# A nanobody on the helix and strand surface of CheY

The surface covered by this nanobody is built from a short strand, the loop leading into it and the neighbouring helices. It offers exposed isoleucine, leucine, phenylalanine and alanine side chains, bordered by acidic residues and arginines. It belongs to the chemotaxis protein CheY from Skermanella, and the sequence shown may be one domain of that protein.

Target sequence: MYGAAEWEELMTEGCKILIVEDQMLIAMDLERLIEGMEYQVCGLARTRAEAIRLAEEHRPDLVVMDVRLADGGDGIAVAREMRQRFNIGALMISGQIDAAQAEQAQAEIFLRKPFEARQLRRAIADALRLRQSHPDPE

Starting nanobody: EVQLVESGGGLVQPGGSLRLSCVGSGRISDAYGLGWYRQAPGQEPEFLARIFELGSTLYADSVKGRFTISRDLAKSTVYLQMDYLKPEDTAVYYCNAEFWDEPEDAWGQGTQVTVSS

Folding the sequences together gives this model.
Amino acid sequence: MYGAAEWEELMTEGCKILIVEDQMLIAMDLERLIEGMEYQVCGLARTRAEAIRLAEEHRPDLVVMDVRLADGGDGIAVAREMRQRFNIGALMISGQIDAAQAEQAQAEIFLRKPFEARQLRRAIADALRLRQSHPDPE
Amino acid sequence: EVQLVESGGGLVQPGGSLRLSCVGSGRISDAYGLGWYRQAPGQEPEFLARIFELGSTLYADSVKGRFTISRDLAKSTVYLQMDYLKPEDTAVYYCNAEFWDEPEDAWGQGTQVTVSS
């Protein structure tokens, strides 16, 4: 089923991604992977304040977000703020997430650690398509 | 290794409905996504729908509003309800599962759906 997966990726090519990750080496690894997928990374944020500032400045199409942040902030709360203030969806990355956390974040999908590059590619494409298919209800 | 087996295909008249089932032999509850694709002879495979681990759904535009994906995790089963079927829906329908730590998706062997008078 090669063609179906490649077709999905082409539909989302060129979108801007903000990465929110408190560990800089991991953030840089994510940046390299995501840019290799032909997306534009508009910034790397380690904290809630940085994430909000960069989202306001660059208006990314998607935020790729770790659940835990450096300033003790909850990535769940940041994801919710991105949706509510900027109408920006989030792909949550975590070792674990439960239904209550997903509901609080208004997250529709998440990516479990550890993952392969192809899972990240699929998840980003799906997250971008979900925004196109399910406009902000409020 | 997860094995997927589709069932419920068959011959149906235009405007009819059909419900496909896909039973997994292992844990499907923690898959990244469970999905349905189809392929008509001589055409590229087409993504139809995916249900994610947390329950949200994604549909291809060609089937949105007519097809509904759902699941019963206790039975390790994912479903595709297909309504208002058209001759253009004639294809082999495949179930798909993607896991976080696997190099390849799991695929079923397919079930034929034929929409014809």

Residues are numbered sequentially along each chain, without an antibody numbering scheme. All structures, and every rise or fall in binding, are computed predictions that no measurement has confirmed. Each design makes changes to the parent sequence, meaning the best nanobody so far.

## The central patch and the CDR3 edge

The first design makes two changes, F to W at position 52 and F to W at position 99. Introduced into this binder, they are a predicted setback for binding. W52 keeps the phenylalanine's contacts with target I109, D126 and L130 and adds a hydrogen bond to D126. However, the pose shifts, binder R50 loses its salt bridge to D126, and position 99 loses its backbone hydrogen bond to target Q119. The starting sequence remains the parent.

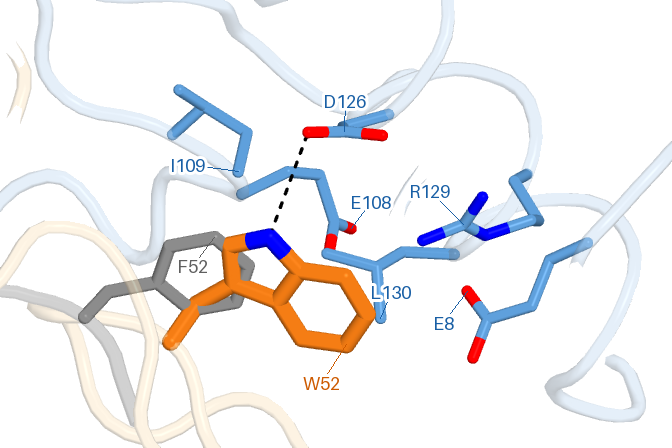
F to W at position 52, with the old side chain gray, the new one orange, and target residues including I109, D126 and L130 blue. Each close-up shows one of several predicted models, with close polar atoms joined by dashes; the description keeps to bonds found in a majority of the models.

Changing E to Q at position 53, S to K at position 56, W to F at position 100 and E to D at position 102 seems to enhance predicted affinity. Where serine bonded to the backbone of target E108, K56 forms a salt bridge with its side chain, bonds to the A107 backbone and lies against L130. This may outweigh the nearby positive charge of target R83. F100 stays on target L111 and R112, while Q53 gives up a salt bridge to R112 and D102 only grazes R118. All four changes are carried forward.

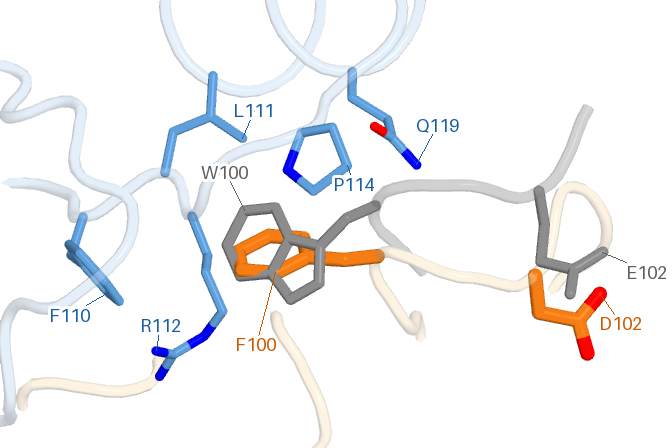
W to F at position 100 and E to D at position 102, with target L111, R112 and Q119.

Under K to S at position 56, E to Y at position 98 and F to W at position 100, predicted affinity goes down sharply. The changes remove the charges that paired binder K56 with target E108 and binder E98 with target R122. That is a plausible cause, but the variant cannot be placed reliably, so its contacts are unknown.

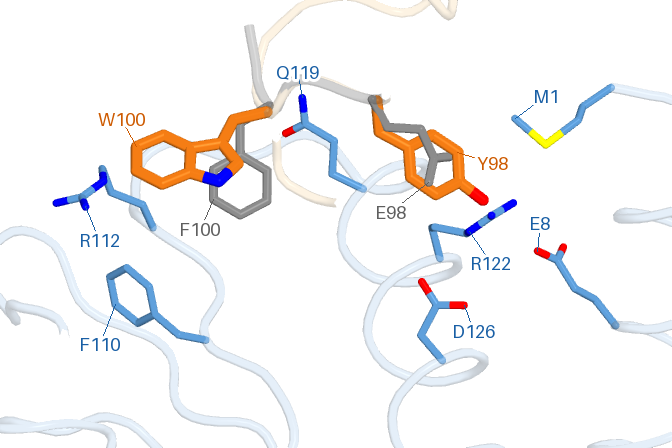
F to W at position 100 and E to Y at position 98, laid onto the parent's pose near target F110, Q119 and R122.

A variant with Y to L at position 59 and P to D at position 103 is built from the parent sequence, and it is predicted to be the stronger binder. Neither new residue touches CheY steadily, and of the old pair only the proline brushed it, at R118, so direct contacts do not explain the gain. In a shifted pose, binder F47 meets target W7 and binder F100 meets target R122. Both changes are kept.

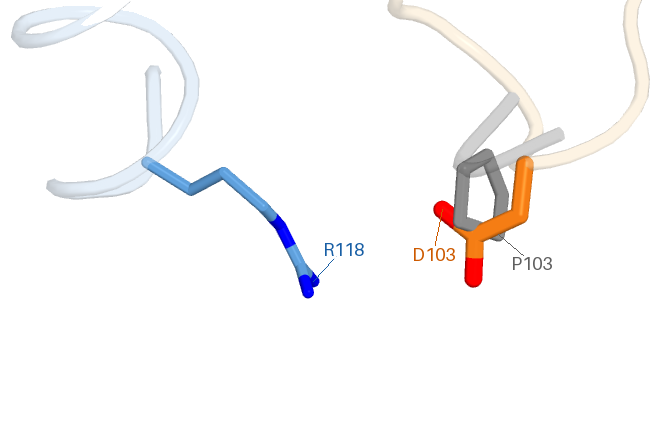
P to D at position 103, with target R118.

As the predictions read, R to L at position 50 with F to I at position 100 is a loss for binding. L50 removes a positive charge from beside target R122 but scarcely reaches the surface. I100 retains contact with target Q119 while losing the ring's contacts with L111 and R122, and the pose shifts. Lost packing may cost more than any relief from repulsion returns.

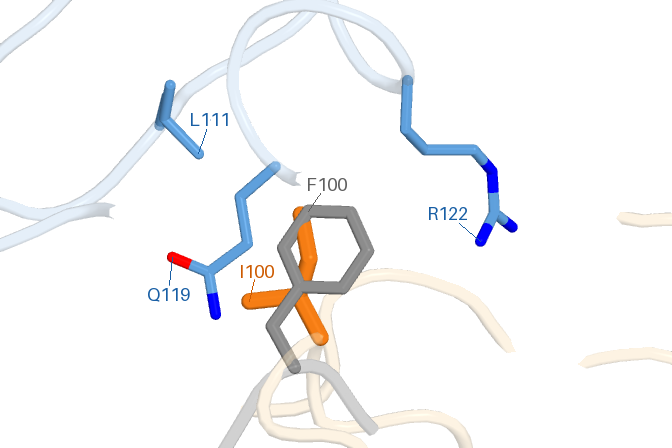
F to I at position 100, with target L111, Q119 and R122.

## The hydrophobic surface along the strand

Introduced together, F to L at position 52 and L to M at position 58 are a large setback for predicted binding. F52 spanned target I109, D126 and L130, whereas leucine reaches only I109. M58 keeps target R129 and L130 and trades W7 for D126. The smaller residue at 52 appears unable to bridge strand and helix as the ring does, although its effect is not isolated.

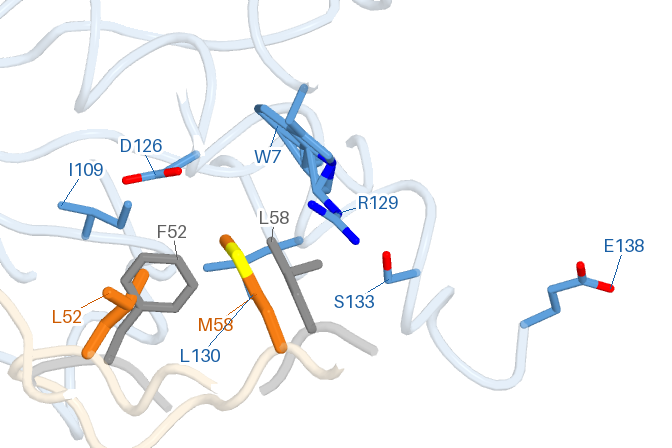
L to M at position 58 and F to L at position 52, with target I109, D126, R129 and L130.

The combination of G to A at position 33, T to W at position 57 and F to W at position 100 seems to enhance computed affinity. Position 33 has no steady contact before or after, and position 57 still only skims target L130. W100 keeps target L111 and Q119 but leaves R122, which gains a hydrogen bond from the backbone of binder F99. Binder R50 also regains its salt bridge with target D126. The benefit may therefore be indirect, and this design becomes the parent sequence.

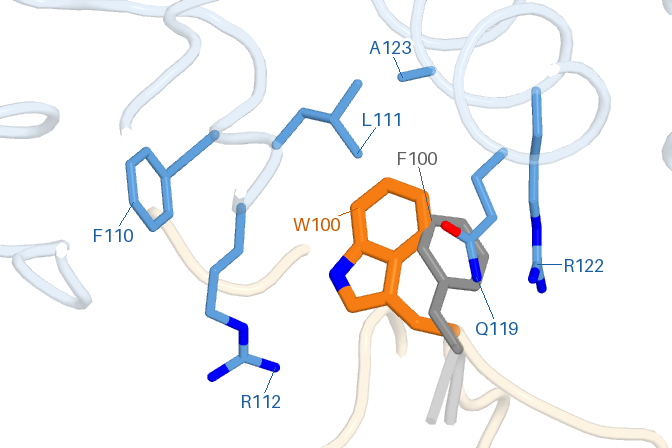
F to W at position 100, with target L111, Q119 and R122.

Under R to F at position 50 and L to W at position 54, modelled affinity goes down. L54 nestled among target A99, A102, E103, A107, I109 and F110, but tryptophan touches only I109 and F110, suggesting that it fits this hollow poorly. F50 cannot form the salt bridge to target D126, and binder K56 loses its polar links to target A107 and E108.

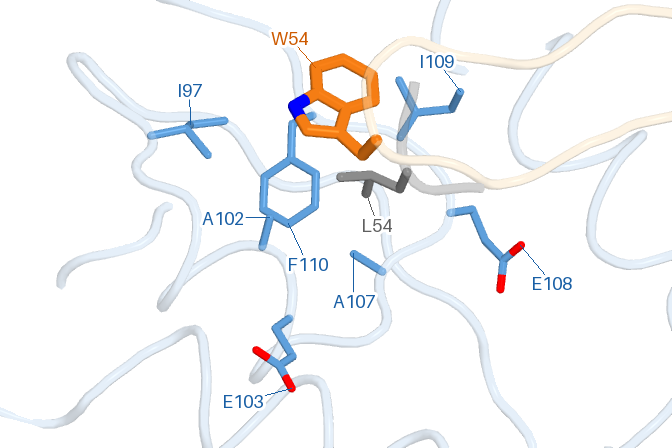
L to W at position 54, with target A102, E103, A107, I109 and F110.

## Around target D126 and the E108 loop

The next variant carries Y to H at position 32, F to Y at position 52, K to G at position 56 and W to G at position 57. It is predicted to be much the weaker binder. The nanobody adopts a different pose, with residue 32 moving from target I109, R122 and D126 toward L111, R112 and Q119. Y52 hydrogen bonds to target D126 but leaves L130. The glycines hardly meet CheY, and the salt bridge to its E108 is gone.

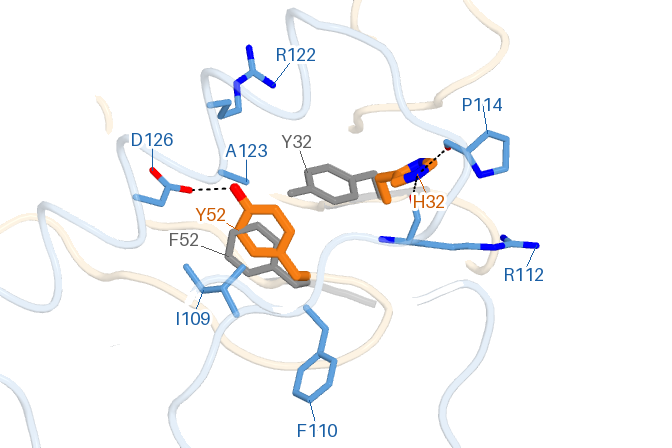
Y to H at position 32 and F to Y at position 52, with the parent laid onto the new pose near target I109, R112 and D126.

On the computed evidence, K to S at position 56 with W to T at position 57 is a large loss for binding. The pose shifts, and serine keeps contact with target L130 but has neither the E108 salt bridge nor the hydrogen bond to the A107 backbone. Position 57 is marginal to the interface with either residue, so the lysine's missing reach and charge are the likelier cause.

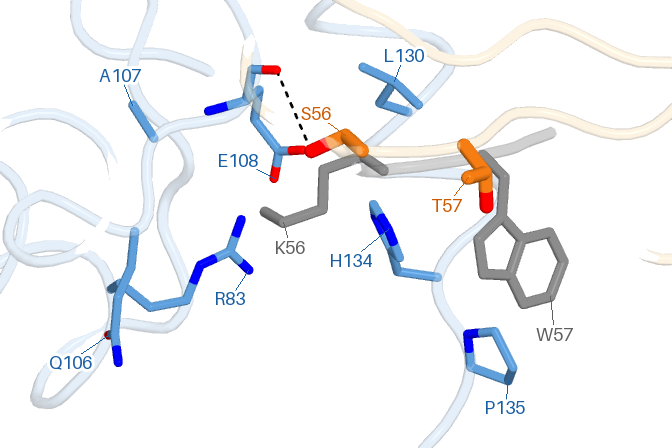
K to S at position 56 and W to T at position 57, with target A107, E108 and L130.

Introduced into the parent sequence, Y to W at position 32 and F to H at position 52 are a major predicted setback. W32 still lies on target I109 and R122 but lacks the tyrosine's hydrogen bond to D126. H52 bonds to that aspartate instead, while losing target L130 as the pose shifts. A new polar bond apparently does not make up for the disturbed fit.

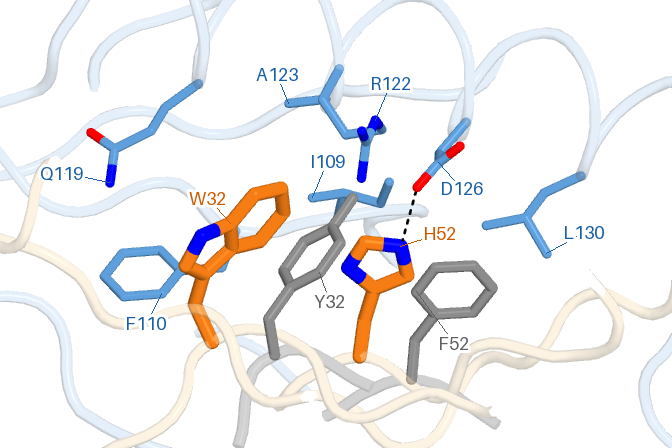
Y to W at position 32 and F to H at position 52, with target I109, R122, D126 and L130.

Changing Y to A at position 32, F to L at position 52, K to R at position 56 and D to E at position 101 seems to diminish predicted affinity greatly. Alanine keeps none of the tyrosine's contacts, and L52 loses target D126. R56 holds the salt bridge to target E108 without the bond to A107, while position 101 goes from no steady contact to a glancing one. The pose shifts and binder L54 loses target A107 and I109, so removing the central rings may unsettle their neighbours too.

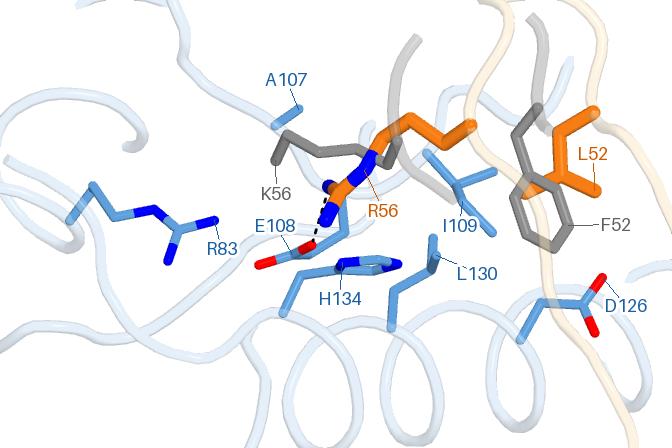
K to R at position 56 and F to L at position 52, with target E108, I109, D126 and L130.

## From the helix at target L130 back to the strand

Under K to R at position 56 and L to I at position 58, predicted affinity holds steady. Arginine preserves the salt bridge with target E108 and the contact with L130, although it loses the A107 bond and lies near R131 as well as R83. Isoleucine covers target R129 and L130 as leucine did. Similar chemistry seems sufficient here, and the parent sequence stays as it is.

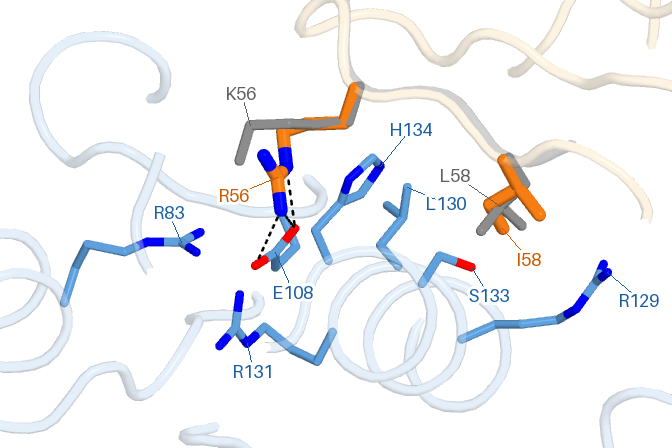
K to R at position 56 and L to I at position 58, with target R83, E108, R129 and L130.

Another variant is built with Y to D at position 32, R to H at position 50, L to Q at position 54 and W to I at position 100. It is computed to be by far the weaker binder. No dependable pose emerges, so only the old contacts offer clues. D32 would put a negative charge beside target D126, whose arginine partner is also removed, and Q54 would bring a polar amide into a largely nonpolar hollow.

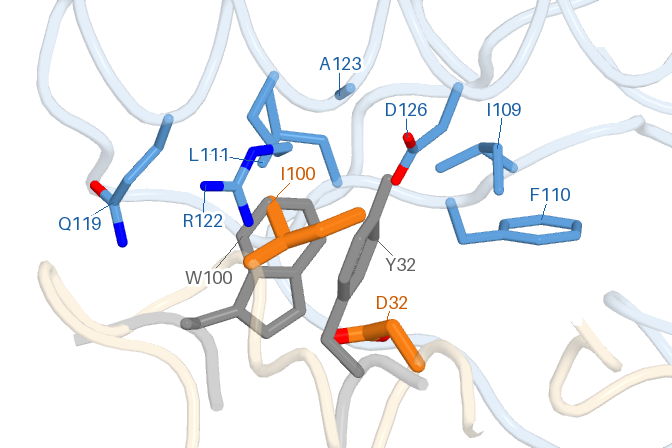
W to I at position 100 and Y to D at position 32, with target I109, L111, Q119 and D126.

Judged by the prediction, Y to P at position 32 with L to V at position 58 is a heavy loss for binding. Valine retains target R129 and L130 and adds S133. Proline loses the tyrosine's hold on target I109, R122 and D126, and the pose shifts, which points to position 32 as the more probable source of the loss.

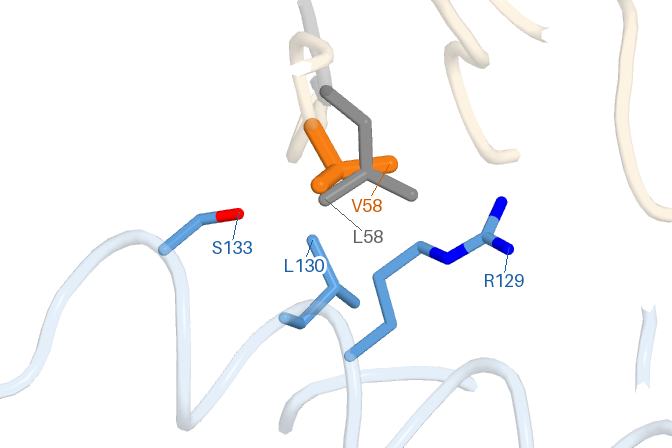
L to V at position 58, with target R129, L130 and S133.

Introduced as a set, F to L at position 52, L to G at position 54, L to F at position 58 and F to Y at position 99 are a severe setback for modelled binding. Glycine vacates the hollow that L54 filled, merely brushing target A102, and L52 loses target D126. F58 and Y99 keep their predecessors' contacts, so reduced packing at 52 and 54 is the natural suspect.

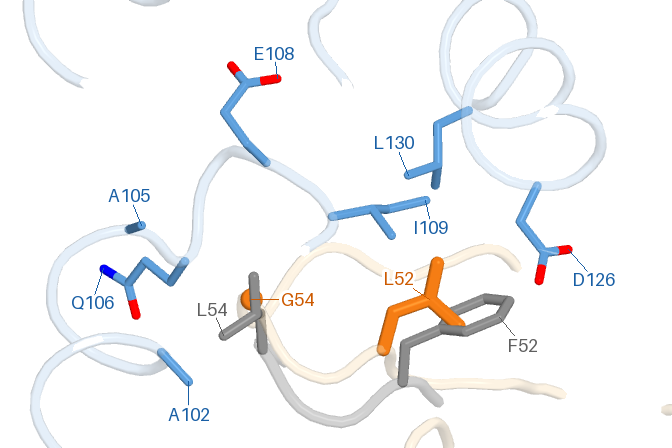
L to G at position 54 and F to L at position 52, with target A102, I109, D126 and L130.

Changing R to M at position 50, W to V at position 57 and W to N at position 100 seems to diminish expected affinity steeply. M50 has no steady contact to replace the salt bridge with target D126. N100 keeps the backbone hydrogen bond to target Q119 but loses the ring's packing against L111 and Q119, and V57 remains peripheral. The missing charge and the missing ring may both contribute.

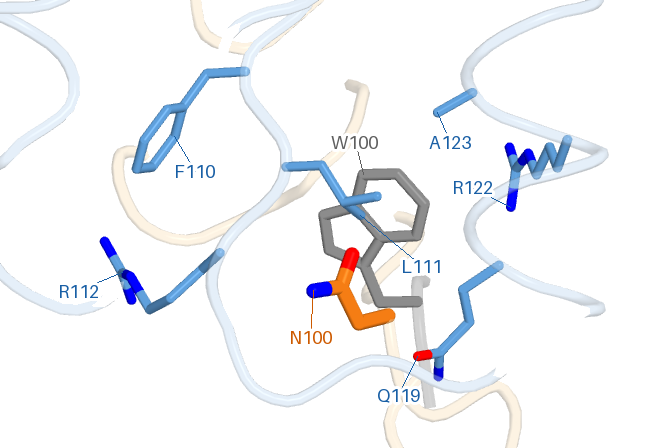
W to N at position 100, with target F110, L111 and Q119.

## The interface as a whole

The best design is the parent sequence established by the changes at positions 33, 57 and 100, and it is predicted to bind far better than the start, in a confidently modelled pose. It differs from the start by A33, Q53, K56, W57, L59, D102 and D103, with position 100 back at tryptophan.

Final nanobody: EVQLVESGGGLVQPGGSLRLSCVGSGRISDAYALGWYRQAPGQEPEFLARIFQLGKWLLADSVKGRFTISRDLAKSTVYLQMDYLKPEDTAVYYCNAEFWDDDEDAWGQGTQVTVSS

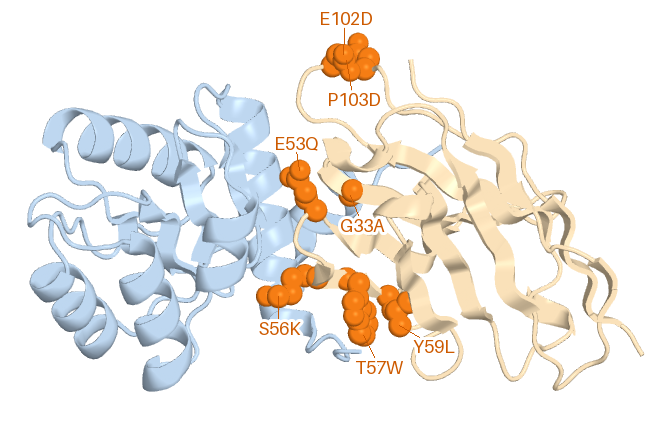
The final complex, with the target pale blue, the binder pale orange and the side chains that differ from the start as orange spheres.

Every design combines changes, so preferences at single positions are inferences. At the centre, the predictions favor tyrosine at binder position 32, lying on target I109 and R122 and hydrogen bonding to D126, and phenylalanine at 52, spanning target I109 to L130. They favor leucine at 54 for the hollow beside target A102 and F110, leucine or isoleucine at 58 against target R129 and L130, and tryptophan or phenylalanine at 100 over target L111 and Q119.

Around this packing, they favor complementary charges: lysine, or possibly arginine, at 56 for target E108, arginine at 50 for target D126 and, on thinner evidence, glutamate at 98 for target R122. They argue against removing these charges, shortening the side chain at 56, putting glycine, a polar residue or a bulky ring at 54, and giving up the ring at 100. At 32 and 52, even other aromatic residues appear only in designs predicted to bind more weakly.